Researcher: The target is the protein component of ribonuclease P from an unclassified Parcubacteria group organism.

Target sequence: MLPTRSRLTGRTASFVAKRGRSIGGAILRIKWAPARGPLSRATVVAGLTVSKSAVVRNRLKRQCREALRPLLARISPPINLMVFITKAAIGKSFFELKSELEQLLKKARLI

Starting minibinder, 67 residues: SELVEVYVAIFEEFLEEAKSYTEALRAAVELIPEAREELSPEEAAEAARIFFKKLEEFRRRHGGHHQ

Folding the sequences together gives this model.
């Protein structure tokens, strides 16, 4: 679970989604923009298109947040980050999620 | 809509921390005007519908032991 201070506001998240840089992979997509402050912040999104089951969506978000936590500390410079889970993430292991997150962040040259 | 999913995700994060229905409702009341400014009318209406659906689910979970 990401701490409260690591979360985006609605306006900042909307800006990132509309105007941020974007890179997609097989199971996730990231969008990001420079943060104004010294800390990176992140929100994980799992919409109804991923699953109609709240239990499934909540599990995926939890796994993704846990995978993201150690990577978030390695991001430089500070960014506002959104991670969009796709339905292809259903059934993937924690390590598959973390591996793709790491690959996307490296491709974006953020770690 | 991606933007609707974004606002729903932010609202869900508020719900994870809410200790009462009043706090959950306050989060919705604060986010709806923002959604109206940032999203199209159709998107804002959809976000609001989802917010109220989740508020009812929240009320049920917190009230289910009191029936």
């Amino acid at each position: 679970m990401l701490p409260t201070r690591s979360r985006l506001t609605g306006r900042t998240a909307s800006f990132v989604a509309k105007r941020g840089r974007s890179i997609g992979g097989a199971i996730l997509r990231i969008k990001w923009a420079p943060a104004r402050g010294p800390l990176s912040r992140a929100t994980v999104v799992a919409g109804l298109t991923v699953s109609k089951s709240a239990v499934v969506r909540n599990r995926l978000k939890r796994q993704c947040r846990e995978a993201l936590r150690p990577l978030l500390a390695r991001i430089s410079p500070p960014i506002n980050l959104m991670v969009f889970i796709t339905k292809a993430a259903i059934g993937k292991s924690f390590f598959e999620l973390k591996s793709e997150l790491e690959q996307l962040l490296k491709k974006a040259r953020l770690i | 809509s991606e933007l609707v999913e974004v606002y729903v995700a932010i609202f869900e994060e508020f719900l994870e921390e809410a200790k009462s229905y009043t706090e959950a409702l306050r989060a919705a009341v604060e986010l709806i005007p923002e959604a109206r400014e940032e999203l199209s009318p159709e998107e804002a209406a959809e976000a609001a519908r989802i917010f109220f659906k989740k508020l009812e689910e929240f009320r049920r979970r917190h009230g289910g032991h009191h029936q």

Where do they meet?

Modeller: The binder's first two helices cover a hydrophobic patch, including target Val45, Met82 and Phe84, and the arginines and lysines around it. All structures and binding effects here are a prediction model's presumably sensible guesses, not measurements.

Researcher: The first round puts glutamate in place of Leu3, which touches target Lys18, and aspartate in place of Glu17, which contacts target Thr4 and Arg7. What happens?

Modeller: A weaker binder is expected. Glu3 pairs with Lys18, but binder Glu38 loses that salt bridge. Asp17 keeps its polar contacts but loses packing, perhaps through shorter reach.

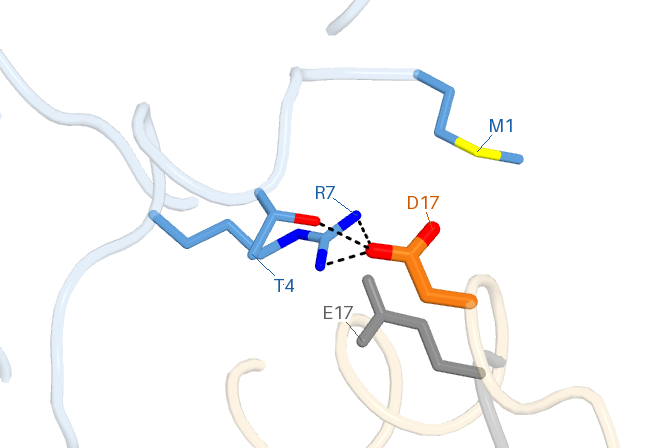
Aspartate in place of Glu17, with the old side chain gray, the new orange, and target Met1, Thr4 and Arg7 blue. The close-ups each come from a single predicted structure, whose polar contacts are dashed; some don't hold up in repeat predictions, and the text doesn't count them.

Researcher: And leucine in place of Glu16, which touches target Met1 and bridges to Arg7 and Arg65?

Modeller: That is expected to be a much weaker binder. No reliable pose emerges; leucine probably leaves those arginines without a countercharge.

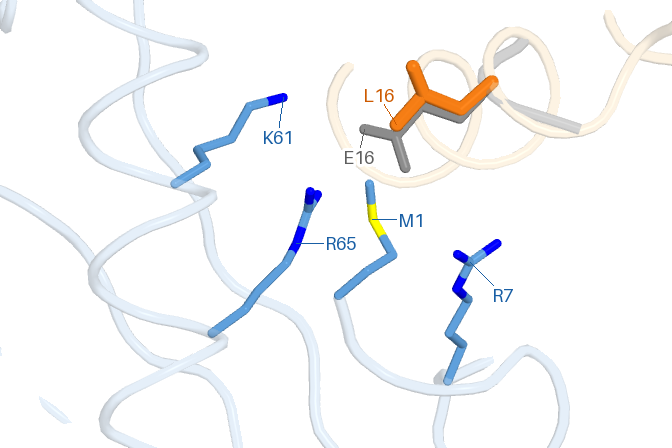
Leucine in place of Glu16, overlaid on the parent pose near target Arg7 and Arg65.

Researcher: Next come arginine in place of Ile10, nestled against target Leu8, Gly10, Ala13 and Thr43, and methionine in place of Glu38, paired with target Arg11 and Lys18.

Modeller: The prediction is a weaker binder, with uncertain placement. Burying a charge or removing salt bridges could each be responsible.

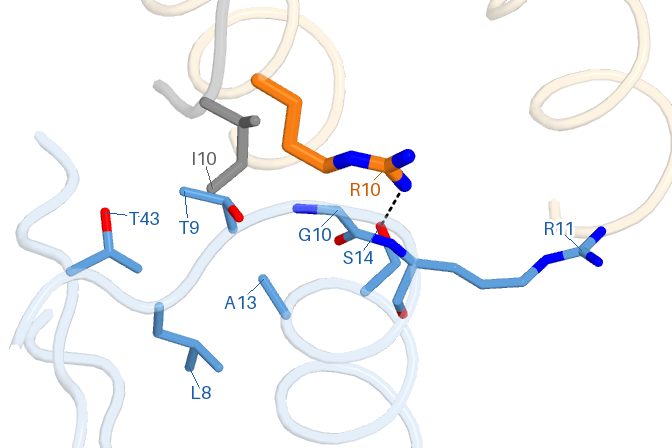
Arginine in place of Ile10, near target Leu8, Ala13 and Thr43.

Researcher: What about phenylalanine in place of Tyr7, which hydrogen-bonds to target Gly10's backbone, and isoleucine in place of Glu13, which contacts target Arg7?

Modeller: Expect a much weaker binder. The model cannot place it reliably, though isoleucine may suit that basic neighborhood poorly.

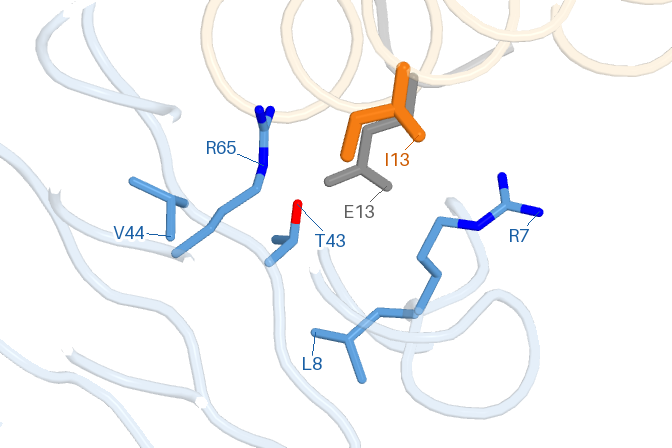
Isoleucine in place of Glu13, near target Arg7, Thr43 and Arg65.

Researcher: Take tyrosine in place of Glu12, partner of target Lys61, and histidine in place of Glu16, partner of target Arg7 and Arg65.

Modeller: Again, a much weaker binder is predicted, without a dependable pose. Losing acids opposite this positive cluster is the likely cause.

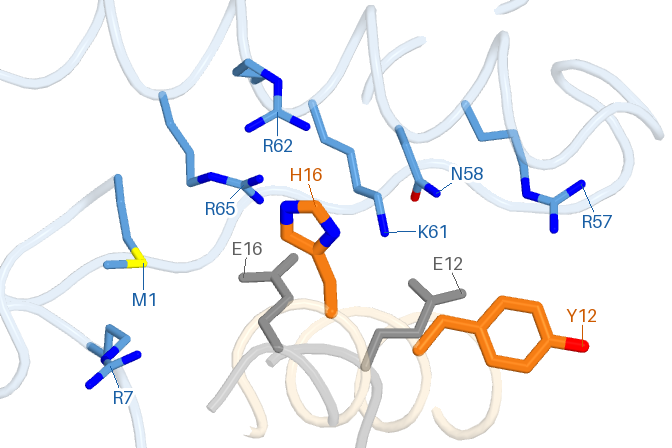
Tyrosine in place of Glu12 and histidine in place of Glu16, near target Lys61 and Arg65.

Researcher: And tyrosine in place of Leu3, against target Lys18, with aspartate in place of Glu13, against target Arg7?

Modeller: Together they give a weaker predicted binder. Tyr3 adds contact with target Ala17, while Asp13 leaves Arg7 to pair with target Arg65. These contacts don't clearly explain the decline.

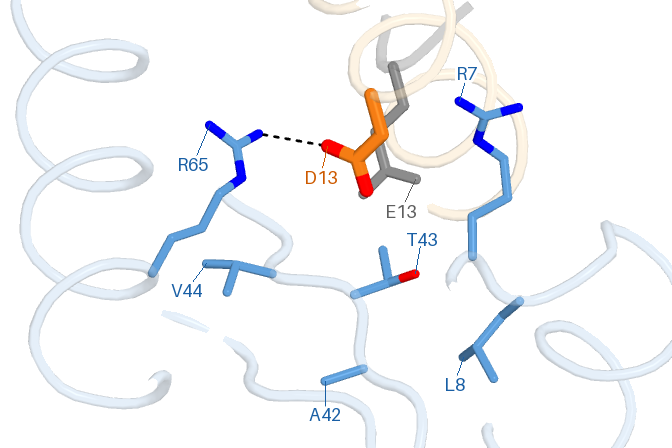
Aspartate in place of Glu13, near target Arg7 and Arg65.

Researcher: How about phenylalanine in place of Leu3, beside target Lys18, and lysine in place of Glu38, which bridges target Arg11 and Lys18?

Modeller: A much weaker binder is expected. Its pose is unresolved, but Lys38 plausibly turns attraction into repulsion.

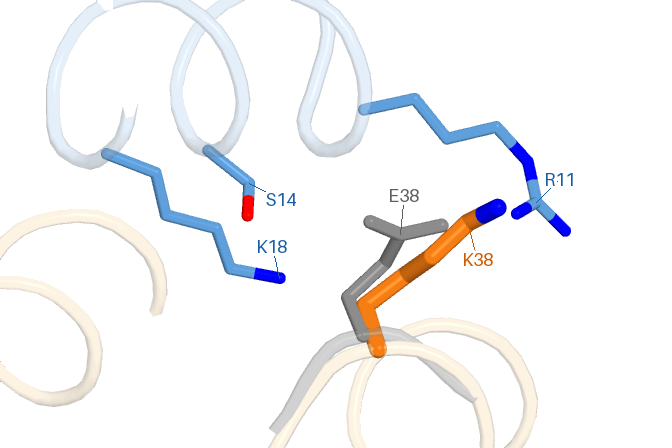
Lysine in place of Glu38, overlaid on the parent pose near target Arg11 and Lys18.

Researcher: What does phenylalanine in place of Tyr7 do alone? The tyrosine lies against target Gly10 and Ser14, hydrogen-bonding to the glycine.

Modeller: It is expected to make a stronger binder, and this becomes the parent sequence, the base for further mutations. The ring keeps its packing without the hydrogen bond, and binder Glu38 gains one to Ser14. The hydroxyl seems dispensable, which points to Ile13 in the earlier pairing.

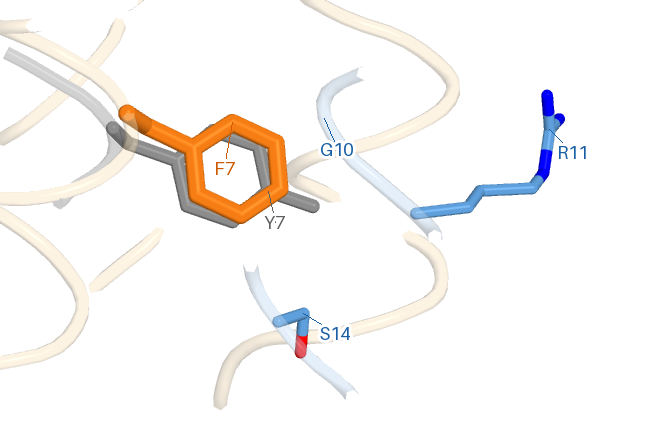
Phenylalanine in place of Tyr7, near target Gly10 and Ser14.

Researcher: Next are lysine in place of Glu17, paired with target Arg7, and tyrosine in place of Glu38, contacting target Arg11, Ser14 and Lys18.

Modeller: This is predicted to be a weaker binder. Lys17 faces Arg7's like charge, and Tyr38 hydrogen-bonds to Arg11 but loses the Lys18 salt bridge. Binder Ile10 also loses packing, so poorer charge matching may unsettle the fit.

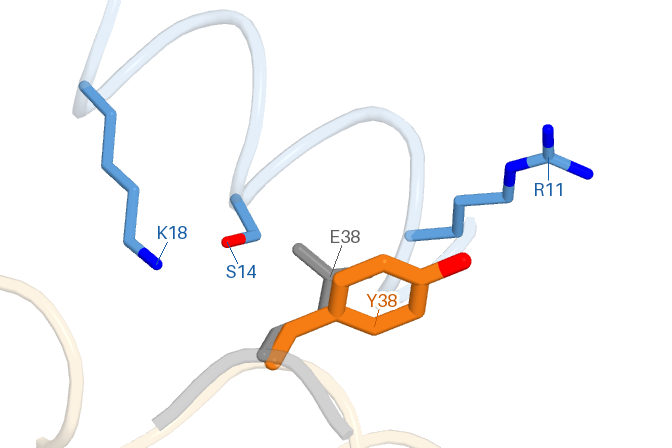
Tyrosine in place of Glu38, near target Arg11, Ser14 and Lys18.

Researcher: And isoleucine in place of Ala9, resting on target Val45, with serine in place of Leu31, grazing target Gly10?

Modeller: Expect a much weaker binder, with no trustworthy pose. Isoleucine may crowd the interface, or serine may loosen the binder's fold.

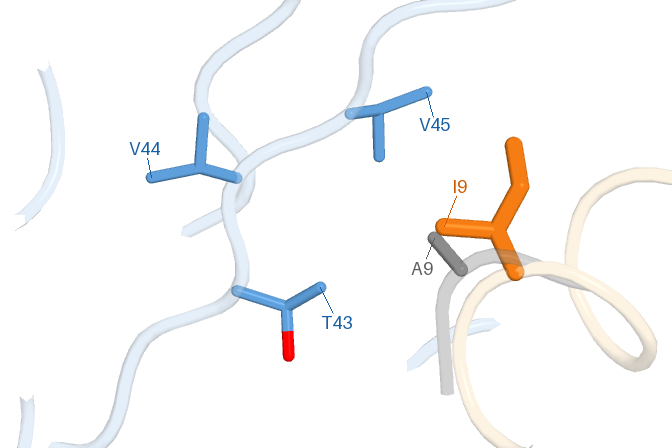
Isoleucine in place of Ala9, near target Thr43 and Val45.

Researcher: Consider leucine in place of Ile10, touching target Leu8, Ala13 and Thr43, and arginine in place of Pro33, which has no lasting target contact.

Modeller: A stronger binder is predicted, and both mutations join the parent sequence. Leu10 retains Leu8 and Thr43, while Arg33 stays off the interface. Leucine might fit better, or replacing proline might steady the second helix; the contacts don't settle it.

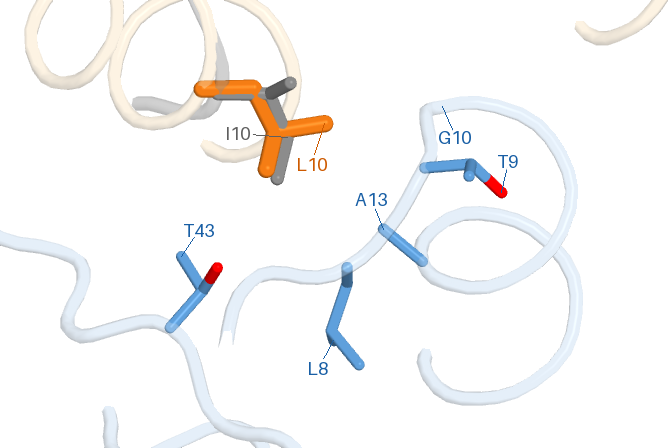
Leucine in place of Ile10, near target Leu8, Ala13 and Thr43.

Researcher: What of glutamine in place of Glu12 and arginine in place of Glu16? Those acids pair with target Lys61 and Arg65, respectively.

Modeller: The expectation is a weaker binder. Gln12 makes only a hydrogen bond to Lys61, and Arg16 lies against Arg65, probably repelling it.

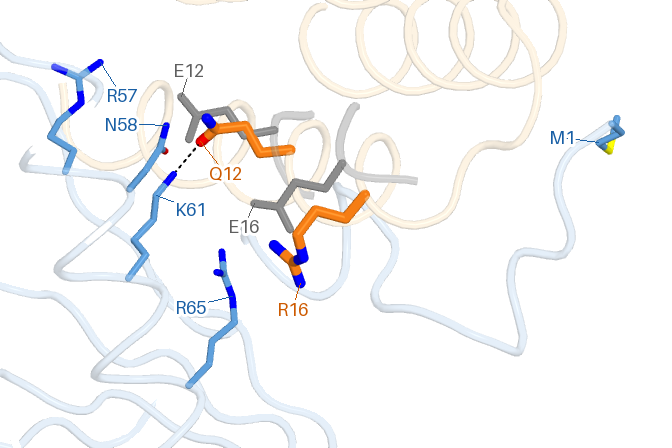
Glutamine in place of Glu12 and arginine in place of Glu16, near target Lys61 and Arg65.

Researcher: And arginine in place of Lys19, a loop residue without a steady target partner?

Modeller: Predicted binding is about the same, so the parent sequence stays. Arginine keeps the charge and likewise finds no partner.

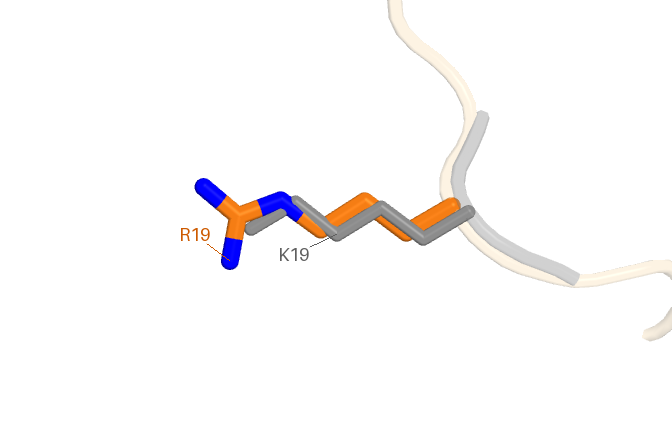
Arginine in place of Lys19, with no target residue nearby.

Researcher: Now aspartate in place of Glu5, against target Gly47, and aspartate in place of Phe14, which just brushes target Arg7?

Modeller: That is expected to be a stronger binder, and both mutations carry forward. Asp5 still touches Gly47, while Asp14 forms a salt bridge with Arg7 as binder Glu17 loses its own. Position 14 may be better placed for that pairing, though neither mutation is tested alone.

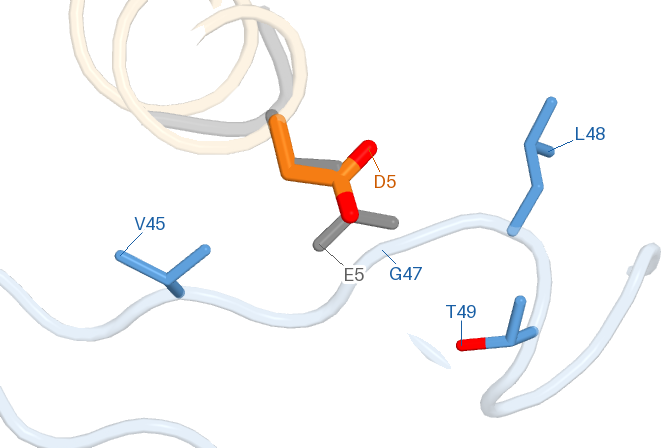
Aspartate in place of Glu5, near target Gly47 and Leu48.

Researcher: How about serine in place of Ala9, on target Val45, with alanine in place of Arg61, off the interface?

Modeller: Neither a stronger nor a weaker binder is expected, and neither mutation is kept. Ser9 retains Val45 and hydrogen-bonds to target Ala46's backbone, but binder Glu13 loses its bond to target Thr43, possibly offsetting that.

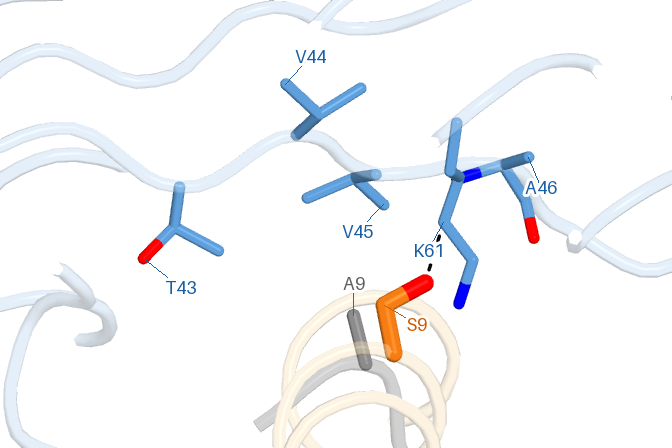
Serine in place of Ala9, near target Val45 and Ala46.

Researcher: Suppose serine in place of Ala9, on target Val45, comes with alanine in place of Glu57, also off the interface?

Modeller: Predicted binding hardly moves, leaving the parent sequence unchanged. Ser9 hydrogen-bonds to target Ala46 and Lys61, perhaps balanced by losses such as binder Asp14's packing against target Arg7.

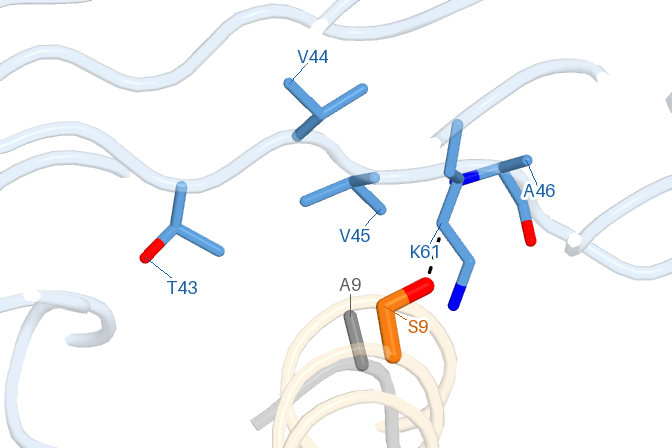
Serine in place of Ala9, near target Ala46 and Lys61.

Researcher: Next are isoleucine in place of Val6, against target Ala13, Met82 and Phe84, and aspartate in place of Glu13, contacting target Arg7 and Thr43.

Modeller: A comparable binder is expected, so neither is adopted. Ile6 trades Ala13 for target Val45, and Asp13 switches to salt bridges with target Lys61 and Arg65. The exchanges may roughly cancel.

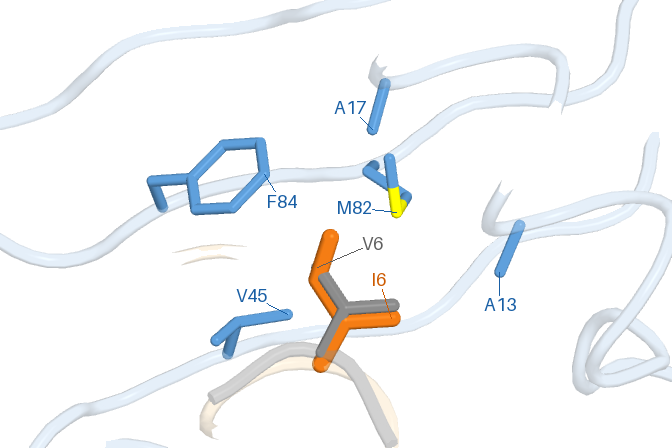
Isoleucine in place of Val6, near target Val45, Met82 and Phe84.

Researcher: And serine in place of Glu42, on the third helix without a regular target contact?

Modeller: Modelled binding stays level, and the parent sequence stands. Serine is also outside the interface, which probably explains it.

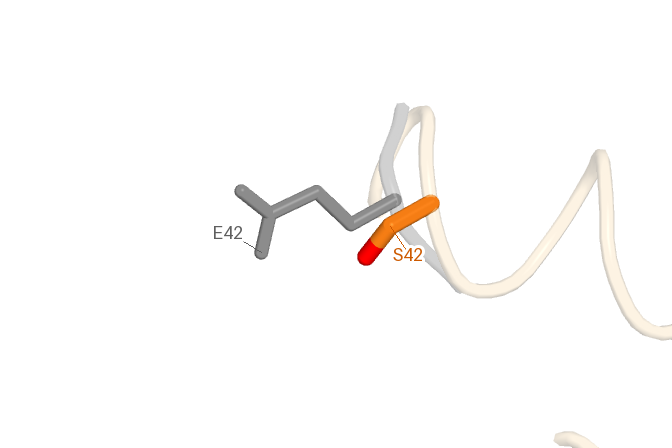
Serine in place of Glu42, with no target residue nearby.

Researcher: What about serine in place of Ala9, target Val45's neighbor, by itself?

Modeller: It is expected to be a similar binder and isn't kept. Ser9 again bonds to target Ala46 and Lys61, while binder Glu13 and Glu38 lose hydrogen bonds. Serine seems small enough to fit, without net benefit.

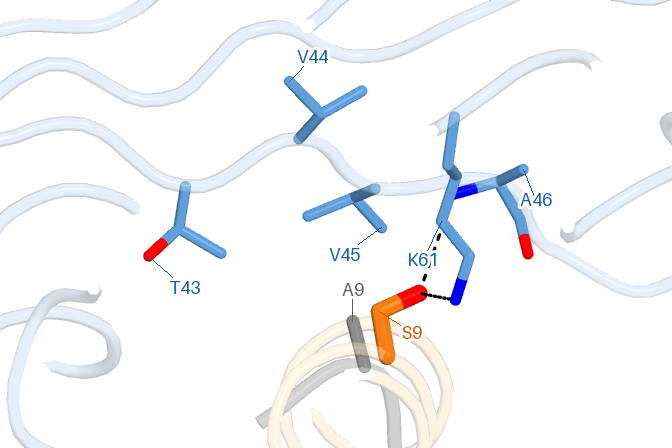
Serine in place of Ala9, near target Val45, Ala46 and Lys61.

Researcher: Which design comes out best overall?

Modeller: The one carrying Asp5, Phe7, Leu10, Asp14 and Arg33. It is expected to be a much stronger binder than the start, with a confidently predicted interface.

Its sequence: SELVDVFVALFEEDLEEAKSYTEALRAAVELIREAREELSPEEAAEAARIFFKKLEEFRRRHGGHHQ

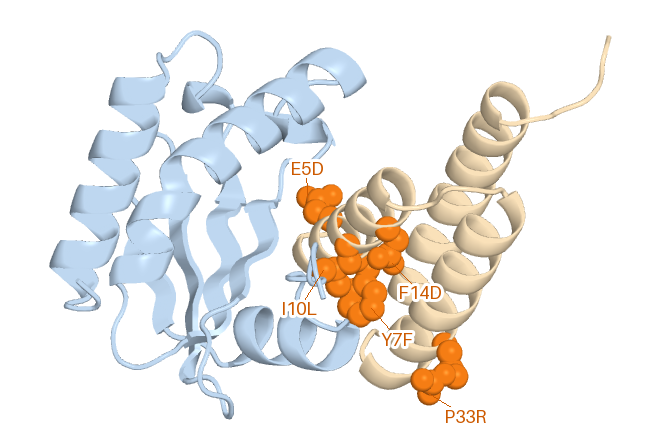
The final complex, with the target pale blue, the binder pale orange and mutated side chains as orange spheres.

Researcher: So what does this target want?

Modeller: The predictions favor a helix with a hydrophobic face: binder Val6 against target Met82 and Phe84, phenylalanine at 7 over target Gly10, a small residue at 9 against target Val45, and an aliphatic one at 10 beside target Thr43.

Around that face they favor acids, with binder Glu2, Glu12, Asp14 and Glu16 meeting target Lys31, Lys61, Arg7 and Arg65, respectively. Binder Glu13 sits by target Arg7 and Thr43, and binder Glu37 and Glu38 pair with target Arg11.

They most clearly disfavor losing the acid at binder position 16. On evidence from paired mutations only, they also argue against replacing Glu12 or Glu38, positive charge at 10 or 17, a hydrophobic residue at 13, and bulk at 9.